The target is a TetR-like C-terminal domain-containing protein from Actinomycetota.

Target sequence: RAGGDALRAVAAAYRDYARRHPGRYPAAQRSPDADDPDHVAASDRAVGAIYAILRGYGLDGDDAVDATRTLRSALHGFLALESAGGFGLPRDVDRSYDRLVAGLDVAFRSWPREG

Starting minibinder: SEEFVEQLKKLAKKIDKLLDSDPDLDDAEIEELIIALGVLFYMVKSLEDPENYPYDEEIYESDKKSYKKYKKIVEKH

Predicted starting complex, target first:
Amino acid sequence: RAGGDALRAVAAAYRDYARRHPGRYPAAQRSPDADDPDHVAASDRAVGAIYAILRGYGLDGDDAVDATRTLRSALHGFLALESAGGFGLPRDVDRSYDRLVAGLDVAFRSWPREG
Amino acid sequence: SEEFVEQLKKLAKKIDKLLDSDPDLDDAEIEELIIALGVLFYMVKSLEDPENYPYDEEIYESDKKSYKKYKKIVEKH
């Protein structure tokens, strides 16, 4: 499905950046400064781009809000743990990331609809 | 068209360069550009290999509008 492929491309872009800029990436995840309207505007645009991906799964309104929080939380949590050295078991971390993204794809395809 | 694909690739390269080197990007701009890079890479894959990377028509039109926005962000910096 087209939505799943776009999700994978965006997830890969997140990981590529976090790996290249581990110090900068954690700072990029903080909430926008309410006193900086350009920061707030950029944050709104970033969230809007995620909504476009979720519309590919048929998610909008409140469903898209919850799905966006799920997507961002899952990616940020994985990348933060990876950056902090939290994956010590002898298992390919790249494979674990791919399975996280595949799990999100399944979740969004079967996401409960409130309407 | 091959011209649009090249335009998408050029924009993606500019975004990647900004992400690597521009110290003035704020945190929200970084996340916006990360997402833009992912969207642009998918658009290129879909245009070059549509049999394996199909594009929903409605989403494609939305992403085309977003391309113009990403271009403006890059030009600002």

All structures and binding changes described here are computed predictions, not lab measurements.

L19E is expected to weaken binding greatly. The binder's Leu19, in helix 1, rests against the target's Tyr17, and the mutant cannot be placed reliably. A carboxylate is probably a poor partner for that aromatic ring.

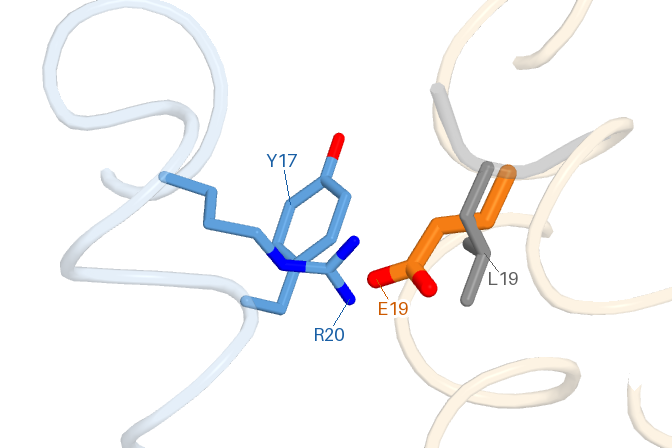
L19E laid onto the earlier pose near the target's Tyr17 and Arg20, with the old side chain gray, the new one orange and target residues blue. These views use one predicted model apiece and draw its polar contacts as dashes; the description keeps to bonds found in a majority of the models.

Swap in E48P and predicted binding stays about the same, so Glu48 remains. This helix 2 position has no steady target contact with either side chain. The binder's Glu32 and Ile35 lose contact with the target's Ala46 and Ala49, respectively, at no apparent cost.

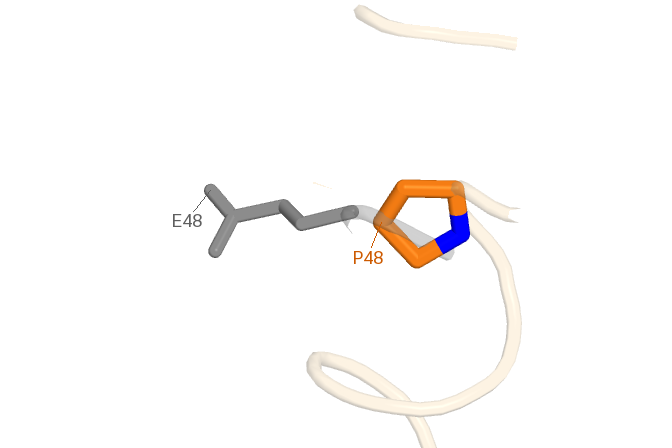
E48P, with no target residue close enough to draw.

Next to the best design so far, the D26A mutant is predicted to bind about equally well, and it is not kept. The binder's loop residue Asp26 lies near the like charge of the target's Asp36, whereas alanine only grazes the target's Arg24. The binder's Asp27 gains a salt bridge to Arg24, but its Asp16 nears the target's own Asp16, perhaps offsetting the benefit.

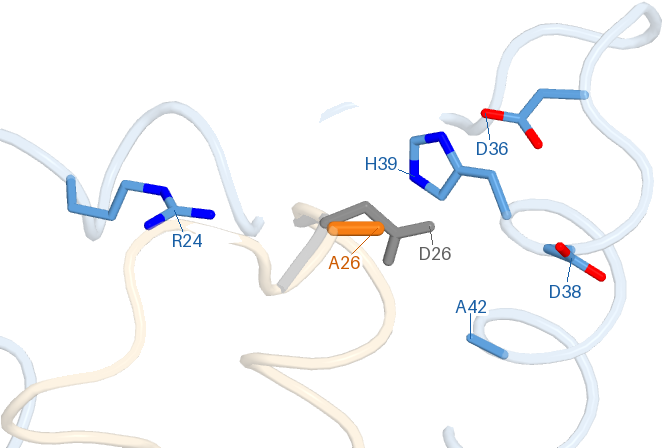
D26A with the target's Arg24, Asp36 and His39.

For the A28L + I35Y mutant, predicted affinity falls. Both sites are on binder helix 2: Ala28 fits against the target's His39, Ala42 and Ser43, and Ile35 against its Val10, Tyr14, Ala46, Ala49 and Ile50. No dependable pose emerges, and either larger side chain could be crowding the interface.

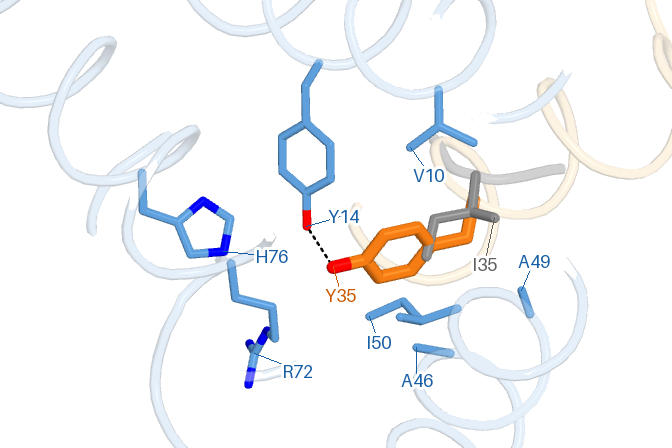
I35Y among the target's Val10, Tyr14, Ala46, Ala49 and Ile50.

I30E + G38A is expected to weaken binding sharply. On binder helix 2, Ile30 leans on the target's Tyr17, and Gly38 skims its Ala9, Val10 and Ala13. The mutant's placement is uncertain. Charge beside the ring may be costly, or there may be no room for a methyl group at position 38.

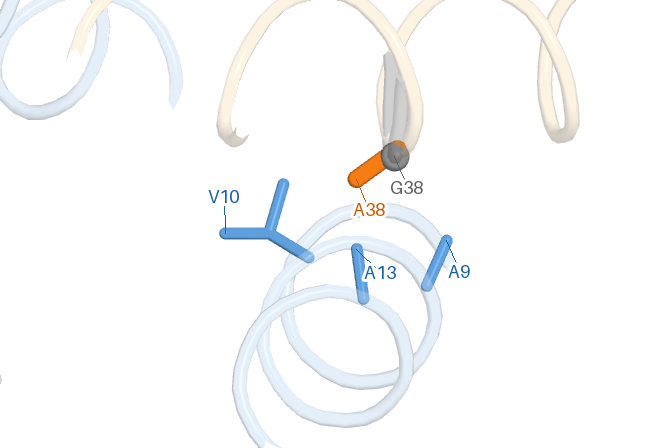
G38A laid onto the earlier pose beside the target's Ala9, Val10 and Ala13.

With E32Q + I34M + Y70R, the design becomes a weaker predicted binder with no reliable pose. The binder's Glu32 forms a salt bridge with the target's Arg45, Ile34 nestles against the target's Ala13, Tyr14 and Tyr17, and Tyr70 in helix 3 brushes the target's Ala49. Losing the charge pair or the branched side chain could each explain the drop.

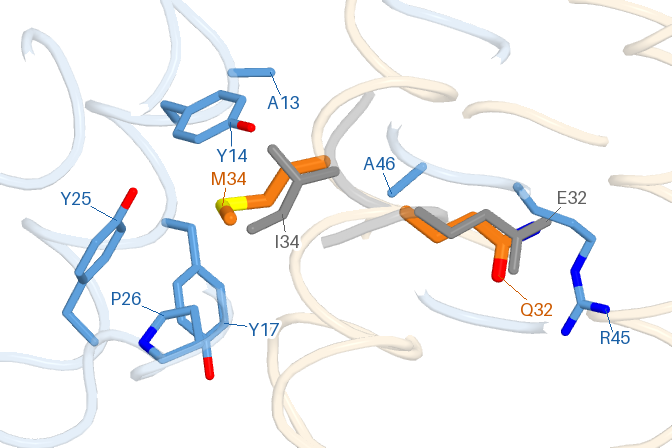
I34M and E32Q near the target's Ala13, Tyr14, Tyr17 and Arg45.

Compared with the best design so far, the D26N + A28G mutant is predicted to bind better, and both mutations are carried forward. The binder's Asn26 sheds the charge near the target's Asp36 and settles against its His39, while Gly28 meets the target only lightly. The binder's Asp27 gains contacts with the target's Arg24 and His39, and its Glu29 with the target's Ala42. Glycine may let the start of helix 2 sit closer, though neither mutation can be credited alone.

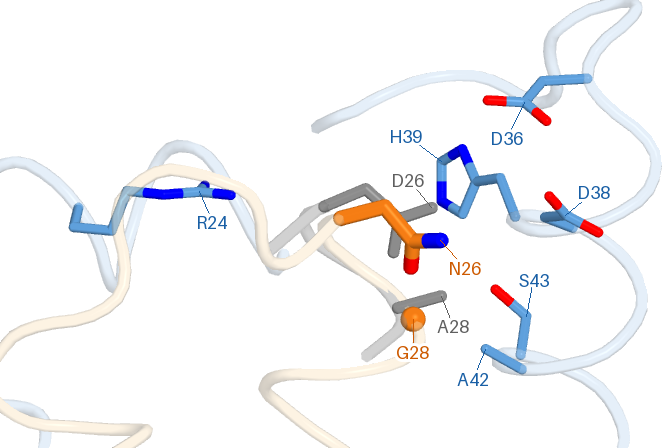
A28G and D26N with the target's Asp36, His39, Ala42 and Ser43.

For N26H, predicted affinity falls, so Asn26 stays. The binder's histidine keeps the contact with the target's His39, adds one with its Asp38 and hydrogen-bonds to its Asp36. These added contacts do not explain the loss.

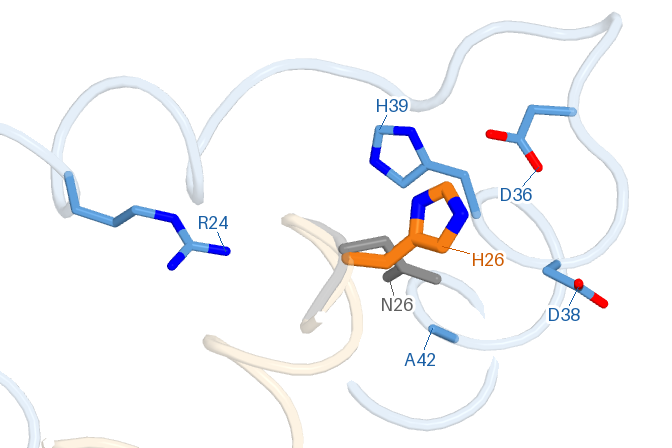
N26H beside the target's Asp36, Asp38 and His39.

E31Q + G38Q + Y42V is expected to weaken binding greatly, and it yields no trustworthy pose. On binder helix 2, Glu31 hydrogen-bonds to the target's Tyr14 and pairs with its Arg72, Gly38 lies close to the target surface, and Tyr42 covers the target's Ala2, Asp5 and Ala6. The mutant removes a charge, adds bulk and shrinks an aromatic side chain all at once.

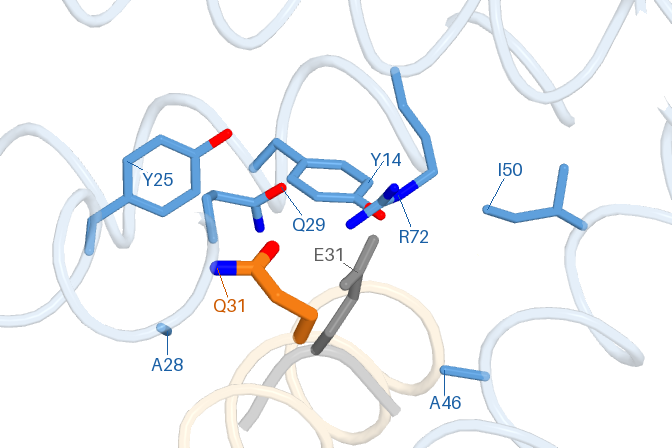
E31Q laid onto the earlier pose near the target's Tyr14 and Arg72.

Swap in E31Q + P54K + I73L and predicted binding holds level, so none is adopted. The binder's Gln31 loses the salt bridge to the target's Arg72 but hydrogen-bonds to its Tyr14, Gln29 and Ala28 backbone. Binder positions 54 (loop) and 73 (helix 3) meet the target only glancingly, before and after. Gln31 appears tolerable, which points to G38Q or Y42V as the previous mutant's problem.

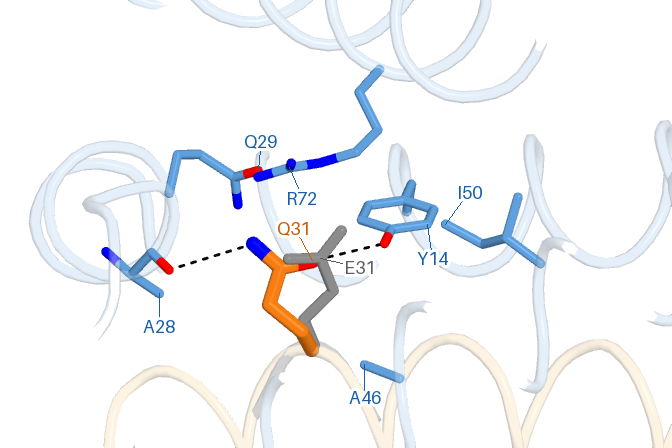
E31Q with the target's Tyr14, Ala28, Gln29 and Arg72.

Next to the best design so far, the N26Q mutant is predicted to bind far worse. The binder's Gln26 leaves the target's His39 and just grazes its Asp36, and the binder's Glu29 loses the target's Ala42. Together with the histidine result, this suggests that side chains larger than asparagine fit this loop position poorly.

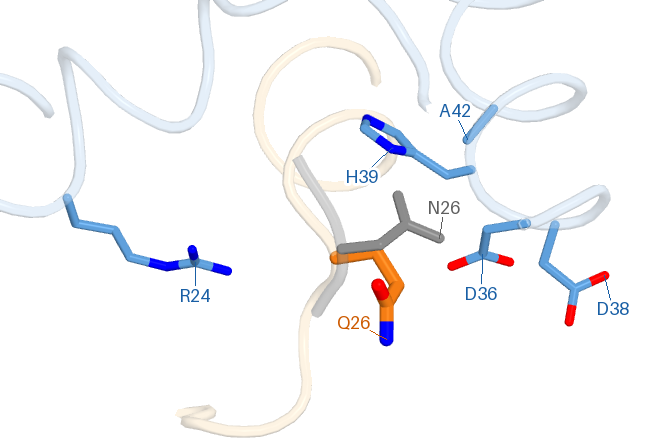
N26Q beside the target's Asp36, His39 and Ala42.

For the E32Q + D56A mutant, predicted affinity drops. The binder's Gln32 still lies against the target's Arg45 and Ala46, but a hydrogen bond replaces the salt bridge to Arg45. Binder loop position 56 brushes the target's Ala2 either way, while nearby Tyr53 loses the target's Asp5. The missing charge pair is a plausible cause, though it is not isolated.

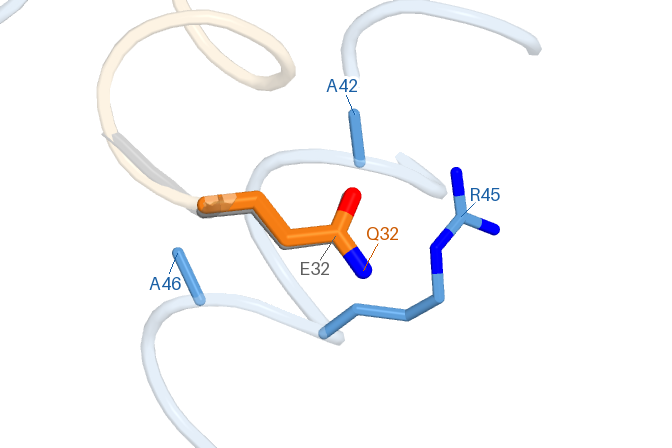
E32Q near the target's Ala42, Arg45 and Ala46.

L19F + D27I is expected to weaken binding severely, leaving the pose unresolved. The binder's Leu19 sits against the target's Tyr17, and its Asp27 pairs with the target's Arg24 while touching Ala28 and His39 there. Isoleucine cannot make that salt bridge, and phenylalanine may be too bulky for the leucine site.

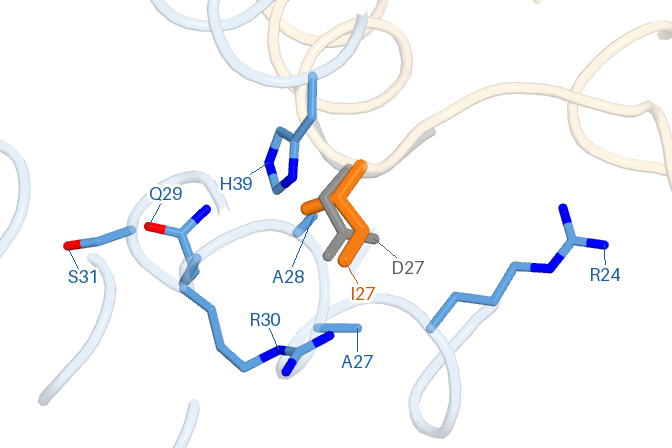
D27I among the target's Arg24, Ala28, Arg30 and His39.

Put in I30V and the design is predicted to bind much as before, so Ile30 is retained. The binder's shorter valine gives up the target's Arg24 but still reaches its Tyr17 and Ala28. A branched hydrophobic side chain of either size seems sufficient.

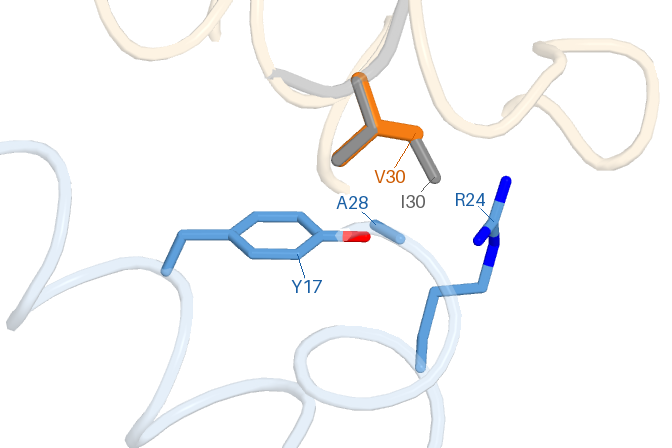
I30V with the target's Tyr17, Arg24 and Ala28.

Against the best design so far, the N26D + G28A + I35T mutant is predicted to bind far worse. Reverting binder positions 26 and 28 comes with the loss of the contacts that Asn26 and Asp27 make with the target's His39, and Glu29 with its Ala42. The binder's Thr35 still meets the target's Val10, Tyr14 and Ile50 but no longer its Ala46 or Ala49. A hydroxyl in this nonpolar patch may add to the cost.

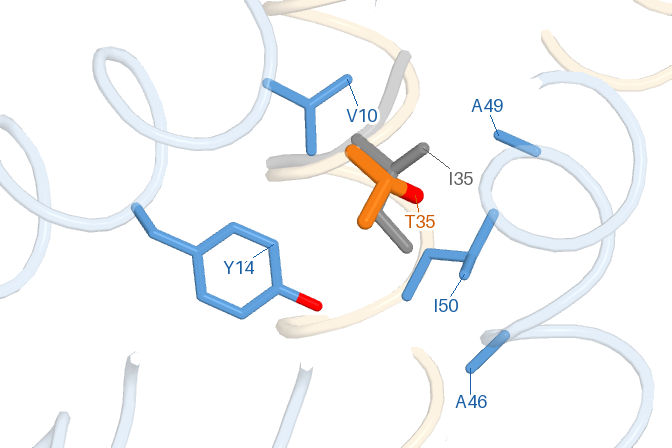
I35T among the target's Val10, Tyr14, Ala46, Ala49 and Ile50.

For D16W + G28Y, predicted affinity falls steeply. In binder helix 1, Trp16 trades a salt bridge with the target's Arg20 for simple packing. The binder's Tyr28 reaches the target's Pro32 and hydrogen-bonds to the backbone of its Arg30 and Ser31, but the binder's Asp27, Glu29 and Glu32 all lose packing contacts. The ring may prop helix 2 away from the target.

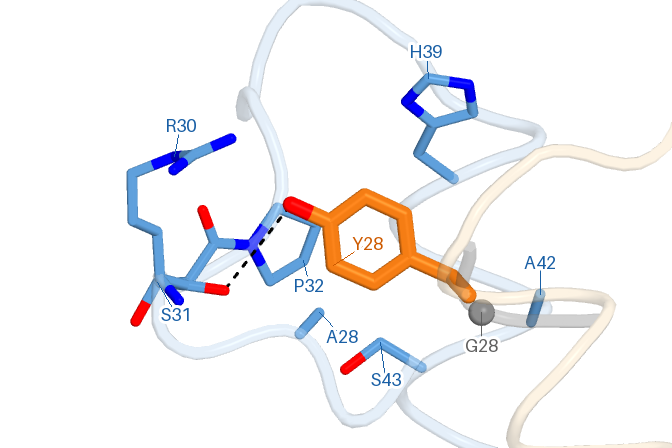
G28Y near the target's Arg30, Ser31, Pro32 and His39.

D24Y is expected to strengthen binding, and it joins the best design so far. Neither aspartate nor tyrosine at this binder loop position touches the target steadily, so the contacts leave the gain unexplained.

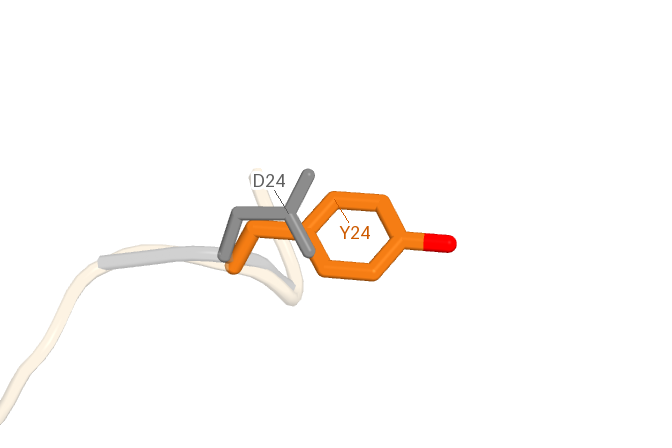
D24Y, with no target residue close enough to draw.

Swap in D16E + S21N + V39L and the design becomes a stronger predicted binder, so all three are kept. On binder helix 2, Val39 only brushes the target's Val10, whereas leucine packs against both Val10 and Ile53. In helix 1, Glu16 gives up the salt bridge to the target's Arg20, and position 21 makes no steady contact either way. The binder's Asp20 gains a hydrogen bond to the target's His21 as its Leu19 backbone loses one. Fuller hydrophobic packing is a likely contributor, but it is not tested alone.

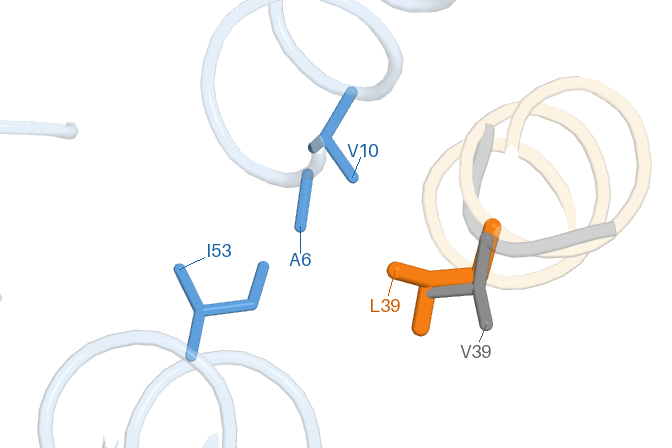
V39L with the target's Ala6, Val10 and Ile53.

The best design overall carries D16E + S21N + D24Y + D26N + A28G + V39L. It has a confidently modelled interface and is predicted to bind far better than the starting design.

Final sequence: SEEFVEQLKKLAKKIEKLLDNDPYLNDGEIEELIIALGLLFYMVKSLEDPENYPYDEEIYESDKKSYKKYKKIVEKH

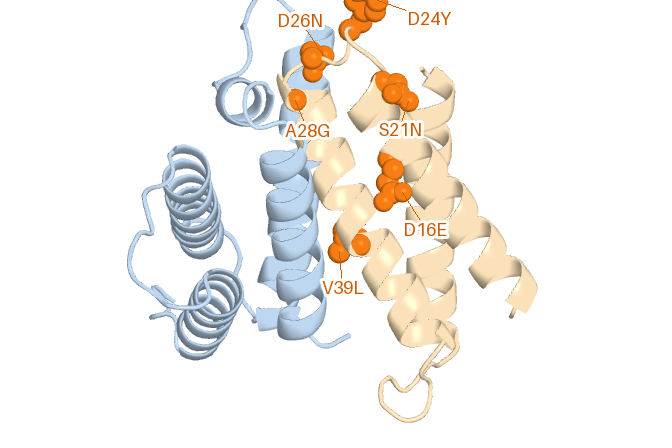
The final complex, with the target pale blue, the binder pale orange and side chains that differ from the start as orange spheres.

The predictions favor a binder whose helix 2 lays aliphatic side chains along the target's Val10, Ala13, Tyr14, Tyr17, Ile50 and Ile53: isoleucine or valine at binder position 30, isoleucine at 34 and 35, and leucine at 39. The binder's Leu19 also covers the target's Tyr17, and its Tyr42 lies over the target's Asp5 and Ala6. Around this core, the binder's Asp20, Asp27 and Glu32 pair with the target's Arg20, Arg24 and Arg45, respectively. Binder position 31 hydrogen-bonds to the target's Tyr14 as either glutamate or glutamine, and the salt bridge from position 16 appears dispensable.

Near the target's His39 and Ala42, the predictions favor a compact binder surface, with Asn26 and Gly28 together. Tyr24 also helps, for unclear reasons. They disfavor glutamate at binder position 19 and histidine or glutamine at 26. With less certainty, since these mutations come in combinations, they also argue against bulk at 28, any side chain at 38, polar replacements at 30 or 35, and removing the charge at 27 or 32.